# A nanobody against NADH dehydrogenase subunit C

The surface covered by this nanobody was a helical stretch near the start of the target chain, the loop following it, and a neighbouring patch from further along the sequence. The target was NADH dehydrogenase subunit C from Methanomassiliicoccales, possibly a single domain of that protein. All structures and outcomes described here came from computer models, and none was checked by experiment.

Target sequence: MSIHANDGAIEKIAERQSLENVRLATIITVDKGDGNLELIYVLDVNGALTSINCEFPQDQELASLSSVFAGAENMEREIIDLMGIRFEGIRGGLFLEPGSSIIAPLRKQPLGVK

Starting nanobody, 118 residues: QVQLQESGGGLVQAGGSLRLSCAGSGRLSDMKIVAWFRQAPGKEREFVSSINFVRDTTVYRDSVKGRFTIARDNAANAVYLQMNSLKPEDTAVYYCAAKERYSNKKYWGQGTQVTVSS

Predicted complex (target, then binder):
């Protein structure tokens, strides 16, 4: 049985979905700057926005929320491409241009930009 | 109107097992989600587990992972919660809840008591 840092968040989201009309509005990723990242699940619950957060080491694989919301897959693929985070069973490549590589790890942003 | 009824509760020693059943007056296979909740005296109701019939997926509260298993039996028109390695902290009234696929209408059972003695 795999254990992931965001398992508790997925549990809370599934609970809310079983009780209420819930839509996944977005998933926000924050680089904490200390080797940790934060994932913020923004939910629309009966028309009101709320959030569920989890913090995790940047090199840790996360569980996918696509088991609860199909739309989570595309959001997670975007995060893989932009932030380099891994989600179990989810592949990147959503925002890749022809011939380009996956976006650099979070620590290298924004290299060479002035 | 669907009516849900839980069964299988009772008194058991710590480390023991119980299997709860949730049966419905209508077809449970028409539901989107069936979930188990529990409530101990003086505490708020808490989520235990759910099964999503559309995605064929399950979710568990962290404190019951590896000990509890939710499963459906379409032939028996029931959802089960197999509870192994029971602890005194699992003592509660257990409720079955179901949510319809398209209407999002929710149904609750009346609850079944689970008591785990040390």
């Amino acid at each position: 049985m795999s254990i992931h840092a965001n398992d508790g968040a997925i549990e809370k989201i599934a609970e809310r979905q079983s009780l209420e009309n819930v839509r996944l509005a977005t998933i926000i990723t924050v680089d904490k700057g200390d080797g940790n990242l934060e994932l913020i699940y923004v939910l629309d619950v009966n028309g009101a926005l709320t959030s569920i957060n989890c913090e995790f080491p940047q090199d840790q694989e996360l569980a996918s929320l696509s088991s609860v919301f199909a739309g989570a897959e595309n959001m997670e693929r975007e995060i893989i491409d932009l932030m380099g985070i891994r989600f179990e069973g989810i592949r990147g490549g959503l925002f890749l241009e022809p011939g380009s590589s996956i976006i650099a790890p979070l620590r290298k942003q924004p290299l060479g930009v002035k | 109107q669907v009516q849900l009824q839980e069964s299988g509760g009772g008194l058991v020693q710590a480390g023991g097992s119980l299997r709860l059943s949730c049966a419905g007056s209508g077809r449970l296979s028409d539901m989107k989600i069936v979930a188990w909740f529990r409530q101990a005296p003086g505490k708020e109701r808490e989520f235990v587990s759910s099964i999503n019939f559309v995605r064929d997926t399950t979710v568990y509260r962290d404190s019951v992972k590896g000990r509890f298993t939710i499963a459906r039996d379409n032939a028996a028109n029931a959802v089960y919660l197999q509870m192994n390695s029971l602890k005194p902290e699992d003592t509660a009234v257990y409720y079955c809840a179901a949510k319809e696929r398209y209407s999002n209408k929710k149904y609750w059972g009346q609850g079944t008591q689970v008591t785990v003695s040390s």

Residues are numbered sequentially along each chain, without an antibody numbering scheme. The target surface ran from Asp7 to Asn21 and from Ser66 to Ala70, with Asn46 also at the site. In each round a script made substitutions in the reference, meaning the best design so far. The first reference was the starting nanobody, which the model could not place reliably on the target.

Round 1. Glutamate in place of Tyr102 and histidine in place of Asn104, both in the binder's CDR3 loop, left predicted binding about the same. His104 rested against the target's Asn21, while Glu102 found no consistent partner. With no reliable starting pose there were no earlier contacts to compare, and the reference stayed as it was.

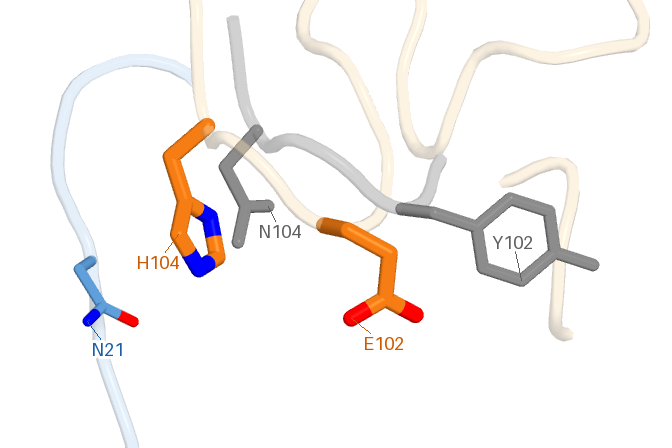
Histidine in place of Asn104 and glutamate in place of Tyr102 are shown with target Asn21, with old side chains gray, new ones orange and target residues blue. In every panel, a dashed line is a polar contact in that particular model; a bond that most other predictions lack is treated as absent in the text.

Round 2. With valine in place of Ile33 in CDR1 and histidine in place of Asn104, computed binding was essentially unchanged. Valine is a slightly shorter version of isoleucine, but neither design had a trustworthy pose in which to judge its fit. Neither substitution was kept.

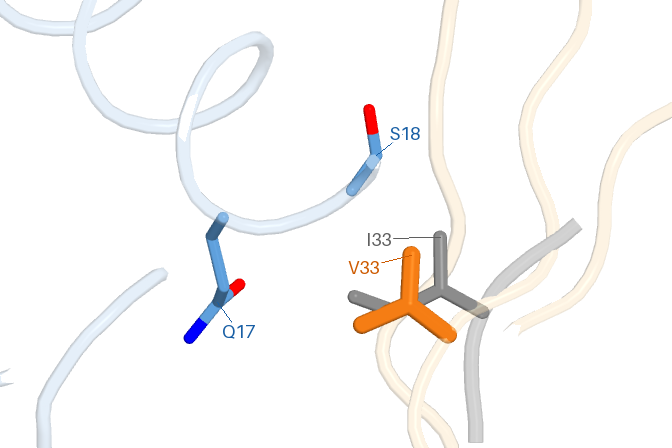
Valine in place of Ile33 is shown with target Gln17 and Ser18.

Round 3. Serine in place of Arg55 in CDR2 and serine in place of Lys106 in CDR3 gave a design predicted to bind more weakly. Two long, positive side chains had become small polar ones. The placement remained uncertain, so no contact could account for the decline, and the pair was dropped.

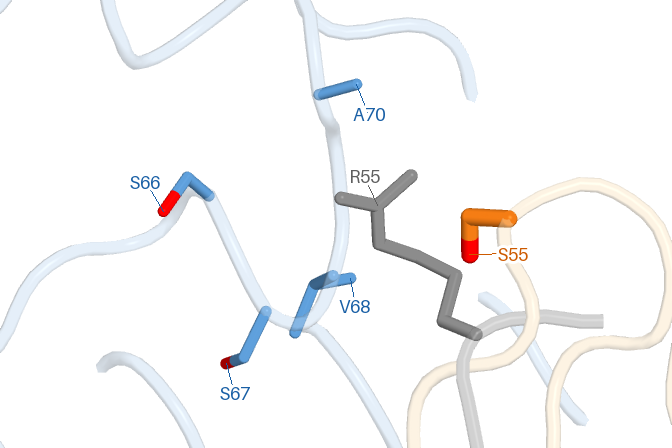
Serine in place of Arg55 is shown with target Ser66, Ser67, Val68 and Ala70.

Round 4. CDR2 received aspartate in place of Ser50 and lysine in place of Arg55, and computed binding went down. Lysine preserved the positive charge at 55, while aspartate added a negative one. Again there was no dependable pose to explain the result, and the starting design remained the reference.

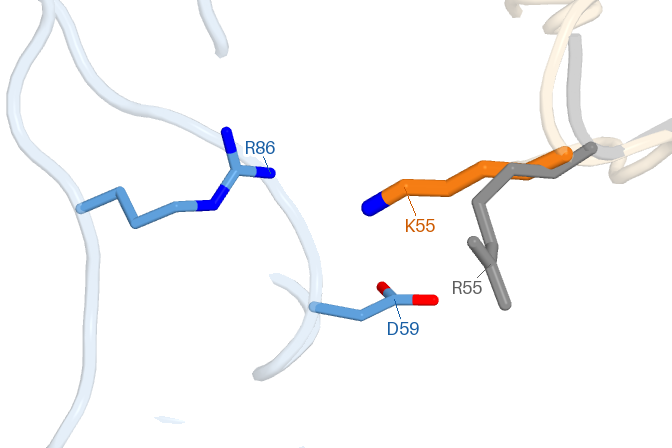
Lysine in place of Arg55 is shown with target Asp59 and Arg86, with the old binder laid onto the new pose.

Round 5. Arginine in place of Ala35 in CDR1, together with valine in place of Arg55, also lowered computed binding. A small side chain became large and charged at one site, and the reverse happened at the other. Without a settled pose the cause stayed unknown, and both were discarded.

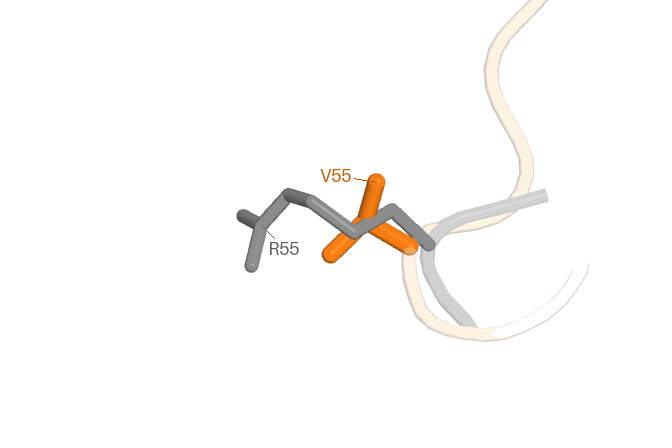
Valine in place of Arg55 is shown with the old binder laid onto the new pose and no target residue close enough to draw.

Round 6. The design with tyrosine in place of Arg55 and valine in place of Lys106 was predicted to bind more tightly. The nanobody now had a defined position, with Tyr55 lying against the target's Val68, Phe69 and Ala70, and Val106 against its Leu19. These target residues are all nonpolar, and probably suited an aromatic ring and a branched hydrocarbon better than charged groups, which are costly to remove from water. The credit could not be divided, and both substitutions entered the new reference.

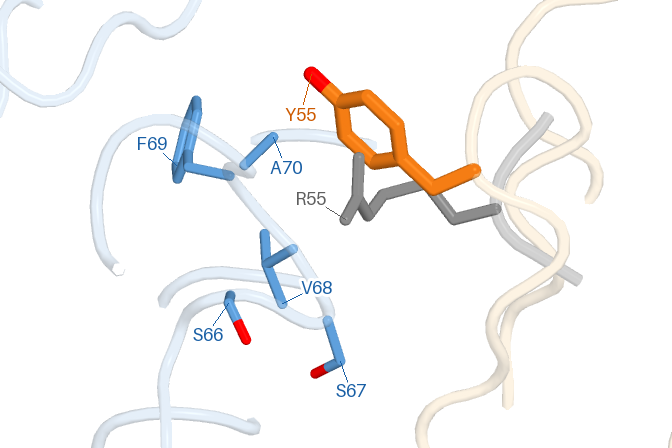
Tyrosine in place of Arg55 is shown with target Ser66, Ser67, Val68, Phe69 and Ala70.

Round 7. Alanine in place of Tyr55 and isoleucine in place of Lys99 in CDR3 sent computed binding sharply down. In the reference, Tyr55 had covered the target's Val68 to Ala70, and Lys99 had hydrogen-bonded to the backbone of its Gln17 and Glu20. Alanine has little reach, and an isoleucine side chain cannot donate hydrogen bonds, so either change might explain why the pose became unreliable. The reference was retained.

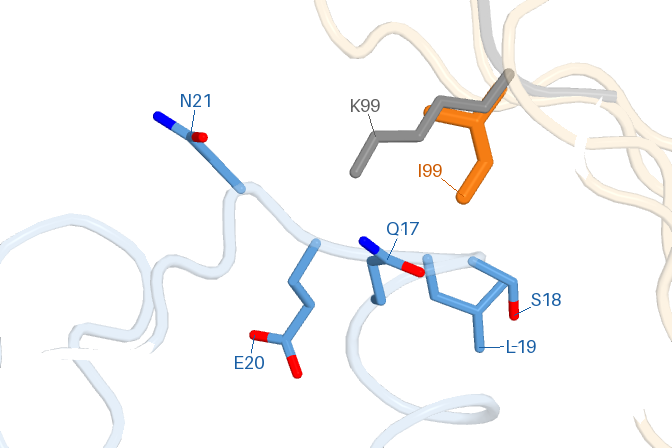
Isoleucine in place of Lys99 is shown with target Gln17 through Asn21, with the variant laid onto the earlier design's pose.

Round 8. With valine in place of Ile33 and proline in place of Val54 in CDR2, the nanobody was predicted to bind far more tightly. Ile33 had touched the target's Gln17 and Ser18, whereas Val33 touched only Ser18, and neither residue at 54 made steady contact. Elsewhere, the binder's Val59 reached the target's Ile10, and Tyr55 left Ala70. These small shifts did not explain so large a gain. Proline restricts the backbone and may have steadied CDR2, but it was never tried alone. This design became the reference.

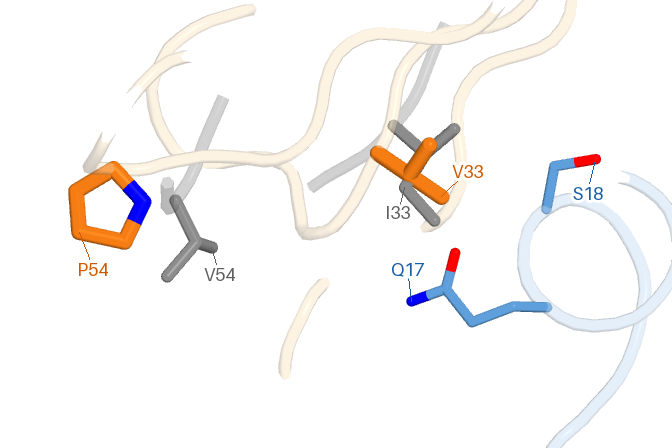
Valine in place of Ile33 and proline in place of Val54 are shown with target Gln17 and Ser18.

Round 9. Serine in place of Ala97 and serine in place of Lys99, both in CDR3, made predicted binding much weaker. Ala97 had grazed the target's Leu19, and Ser97 had no lasting contact. Ser99 only brushed the target's Gln17 and Ser18, losing lysine's backbone hydrogen bonds, and the binder's Val59 lost Ile10. Serine was probably too short to do lysine's job. The pair was set aside.

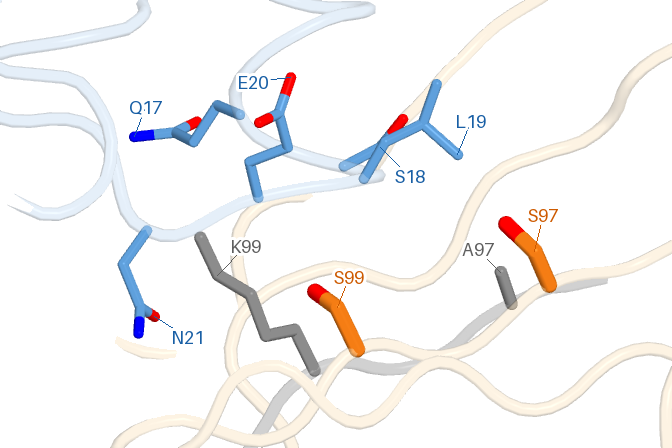
Serine in place of Lys99 and serine in place of Ala97 are shown with target Gln17 through Asn21.

Round 10. Computed binding went down with leucine in place of Asn52 in CDR2 and arginine in place of Lys99. Leucine traded a hydrogen bond to the target's Gln17 for packing against Gln17 and Val68. Arginine kept lysine's backbone hydrogen bonds and also lay along the target's Ser18, Leu19 and Glu20, while the binder's Phe37 reached Ser18. The added contact evidently did not compensate, perhaps for the lost bond or for arginine's bulkier tip. Neither substitution was carried forward.

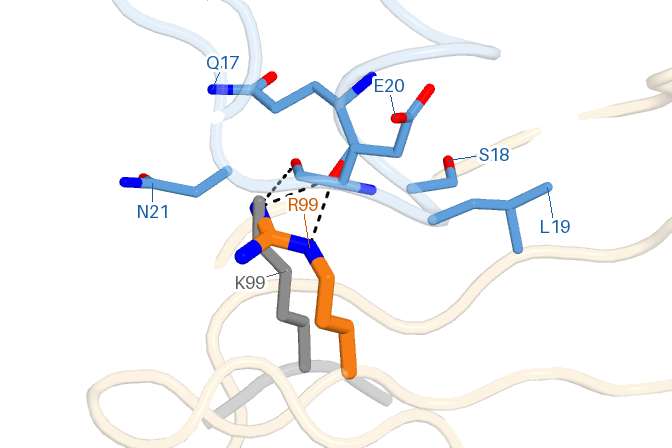
Arginine in place of Lys99 is shown with target Gln17 through Asn21.

Round 11. Aspartate in place of Thr57 in CDR2 and tyrosine in place of Asn104 produced a design predicted to bind far more weakly. Thr57 had sat against the target's Ser67 and hydrogen-bonded to its backbone, and Asn104 had touched and hydrogen-bonded to its Asn21. The variant could not be placed reliably. A new charge at one site or a large ring at the other may have disturbed these close polar contacts, and the reference stood.

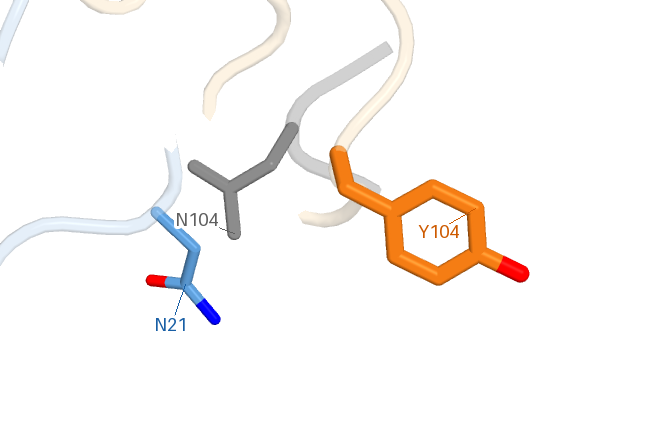
Tyrosine in place of Asn104 is shown with target Asn21, with the variant laid onto the earlier design's pose.

Round 12. Proline in place of Lys32 in CDR1 and aspartate in place of Asn52 caused a large fall in computed binding. Lys32 had only skimmed the target's Gln17, while Asn52 had hydrogen-bonded to it. Aspartate resembles asparagine in shape but replaces its donor group with a negative charge, and proline could have distorted CDR1. Either might have cost the design its defined pose, and both were rejected.

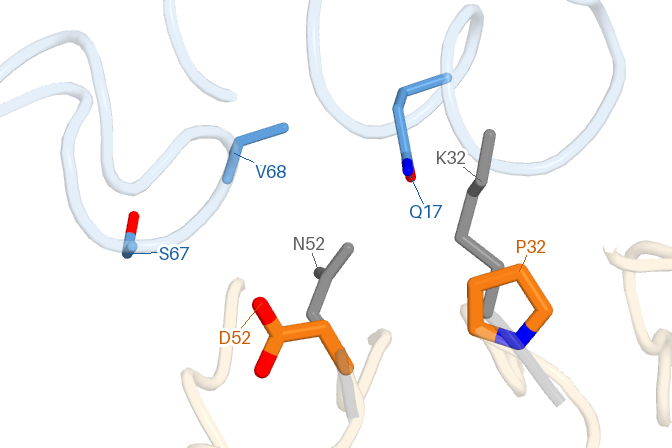
Aspartate in place of Asn52 and proline in place of Lys32 are shown with target Gln17, Ser67 and Val68, with the variant laid onto the earlier design's pose.

Round 13. Given threonine in place of Val33 and isoleucine in place of Val59 in CDR2, the binder was predicted to bind more weakly. Thr33 stayed against the target's Ser18 and added a hydrogen bond to Gln17. Val59 had met the target's Ile10 and Ala14, whereas Ile59 met Ala14, Ser67 and Val68. These contacts offered no clear explanation, though a new hydrogen bond need not help when both partners must first give up water. The reference did not change.

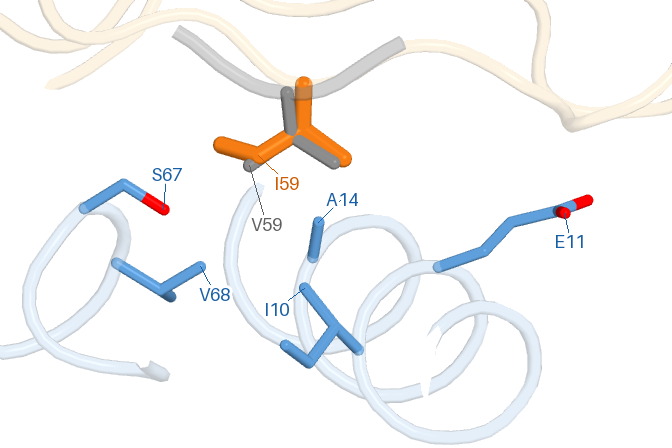
Isoleucine in place of Val59 is shown with target Ile10, Glu11, Ala14, Ser67 and Val68.

Round 14. Valine in place of Thr57 and histidine in place of Asn104 brought computed binding down steeply. The former hydrogen bonds went to the target's Ser67 backbone and Asn21, and the variant had no dependable pose. Valine has threonine's shape without its hydroxyl, so it may have put a nonpolar group against a polar backbone. Histidine had shown no cost in rounds 1 and 2, but that comparison was with a poorly placed design and did not clear it here. Both were dropped.

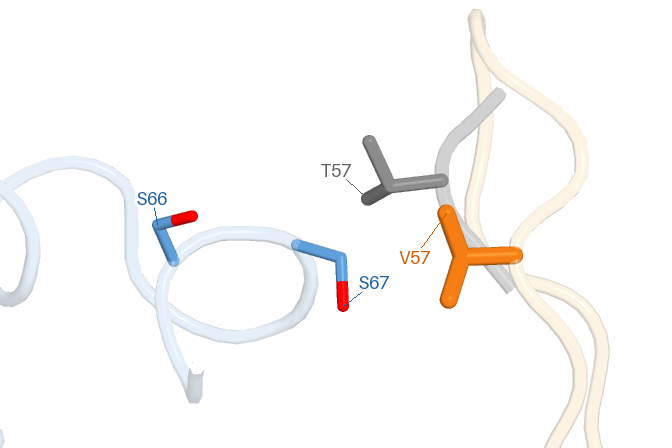
Valine in place of Thr57 is shown with target Ser66 and Ser67.

Round 15. With glutamine in place of Lys32 and leucine in place of Tyr55, computed binding went up. Gln32, like lysine, only grazed the target's Gln17. Tyr55 had no steady contact in this reference, whereas Leu55 settled against the target's Val68 and Phe69, plausibly a better nonpolar fit, though the two substitutions were not separated. The binder's Lys99 exchanged its backbone hydrogen bonds for packing along the target's Ser18, Leu19 and Glu20, and Val59 lost Ile10. This design became the reference.

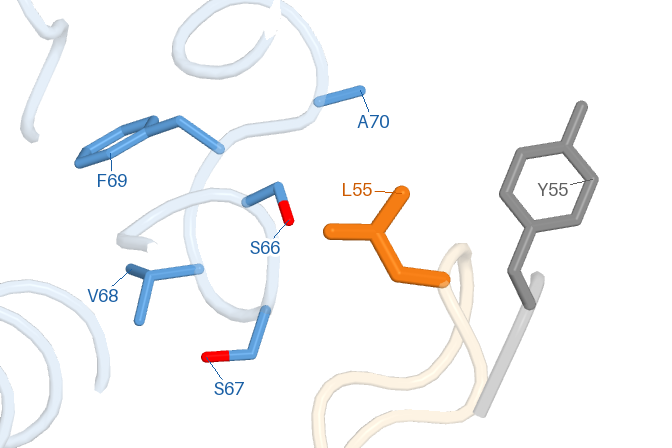
Leucine in place of Tyr55 is shown with target Ser66, Ser67, Val68, Phe69 and Ala70.

Round 16. Glycine in place of Thr57 and aspartate in place of Ser103 in CDR3 made little difference to predicted binding. Gly57 lost threonine's hydrogen bond and barely reached the target's Ser67, and Asp103 lost serine's slight contact with Asn21. The binder's Lys99 and Asn104 also lost their hydrogen bonds to Asn21. In possible compensation, its Asn52 bonded to the backbone of the target's Val68, and Val59 regained Ile10. Thr57's hydrogen bond thus appeared replaceable, but the reference was kept.

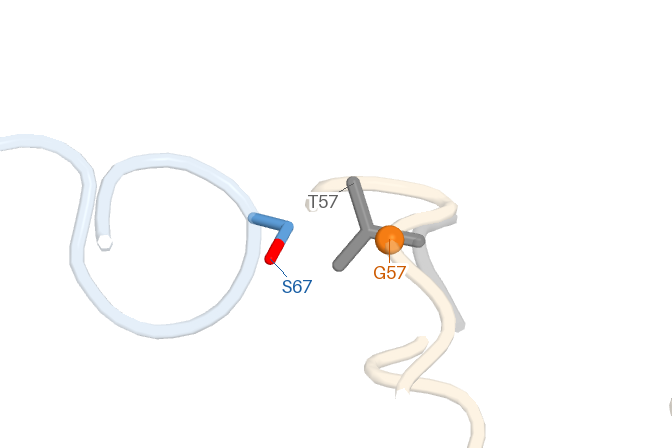
Glycine in place of Thr57 is shown with target Ser67.

Round 17. The variant with glutamine in place of Ala35 and arginine in place of Lys99 was predicted to bind much more weakly. Ala35 had just reached the target's Ser18, while Gln35 pressed against Glu15 and Ser18 and hydrogen-bonded to Ser18 and the Ala14 backbone. Arg99 bonded to the target backbone at Gln17, Ser18 and Glu20 but gave up lysine's bond to Asn21. Elsewhere, the binder's Phe47 left Ala14, and Asn52 and Asn104 lost their bonds to Gln17 and Asn21. The larger side chains may have pushed the interface out of alignment, and neither was kept.

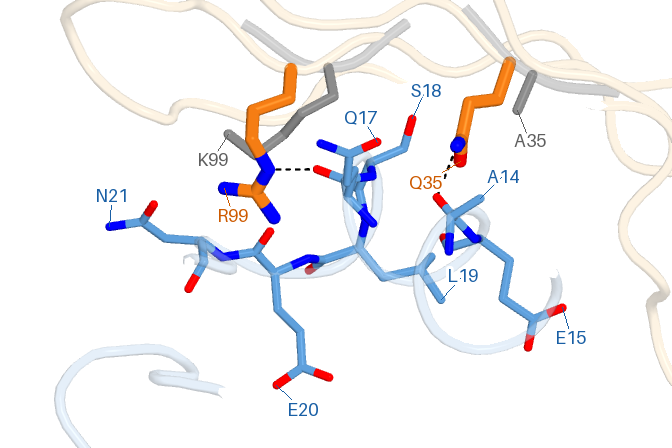
Arginine in place of Lys99 and glutamine in place of Ala35 are shown with target Ala14, Glu15 and Gln17 through Asn21.

Round 18. Alanine in place of Val59 and threonine in place of Ser103 lowered computed binding greatly. Val59 had rested on the target's Ala14, and Ser103 had lightly touched its Asn21. The variant had no reliable placement. Shortening valine may have left a gap against the helix, although threonine's contribution could not be excluded. The reference remained.

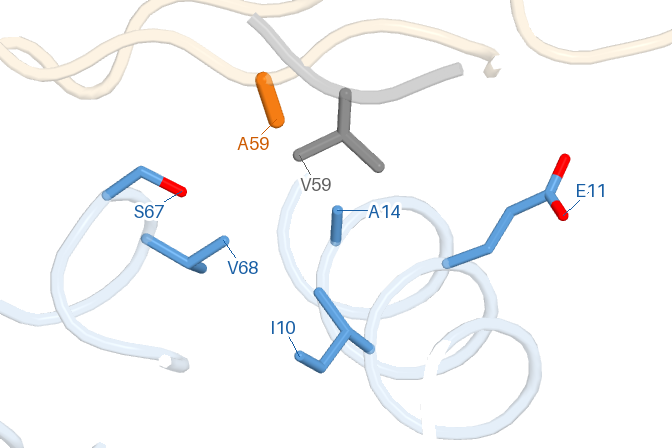
Alanine in place of Val59 is shown with target Ile10, Glu11, Ala14, Ser67 and Val68.

The best design overall came from round 15. It carried glutamine in place of Lys32, valine in place of Ile33, proline in place of Val54, leucine in place of Arg55 and valine in place of Lys106. It had a confidently modelled interface and was predicted to bind far more tightly than the starting nanobody.

Final sequence: QVQLQESGGGLVQAGGSLRLSCAGSGRLSDMQVVAWFRQAPGKEREFVSSINFPLDTTVYRDSVKGRFTIARDNAANAVYLQMNSLKPEDTAVYYCAAKERYSNKVYWGQGTQVTVSS

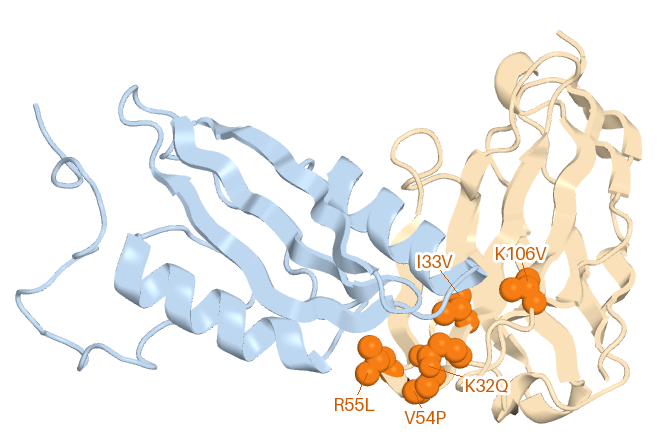
The final complex is shown with the target pale blue, the binder pale orange and the side chains that differ from the start as orange spheres.

Against this target, the predictions favored nonpolar side chains over two patches: the binder's Leu55 on the target's Val68 and Phe69, and its Val106, Phe37 and Trp108 around Leu19. Along the helix, they favored compact valines at binder positions 33, against Gln17 and Ser18, and 59, against Ala14, with Phe47 covering Glu11, Ala14 and Glu15. Proline at 54 accompanied a large predicted gain without steady contact of its own.

The favored polar partners were the binder's Asn52 for the target's Gln17, Lys99 and Asn104 for Asn21, and Thr57 for the Ser67 backbone, although glycine was tolerated at 57. In the framework, Arg61 and Lys65 formed salt bridges with the target's Glu11 and Asp7, while the binder's Asp62 sat close to those same negative charges. No framework contact was probed by substitution.

The predictions argued against replacing Lys99 or Asn52, enlarging Ala35, making Val59 larger or smaller, and putting aspartate or valine at 57 alongside a ring at 104. Because every substitution came with a partner, these cautions were inferences from pairs. Extra contacts alone did not raise computed binding, and the models seemed to prefer side chains that fitted without displacing their neighbours.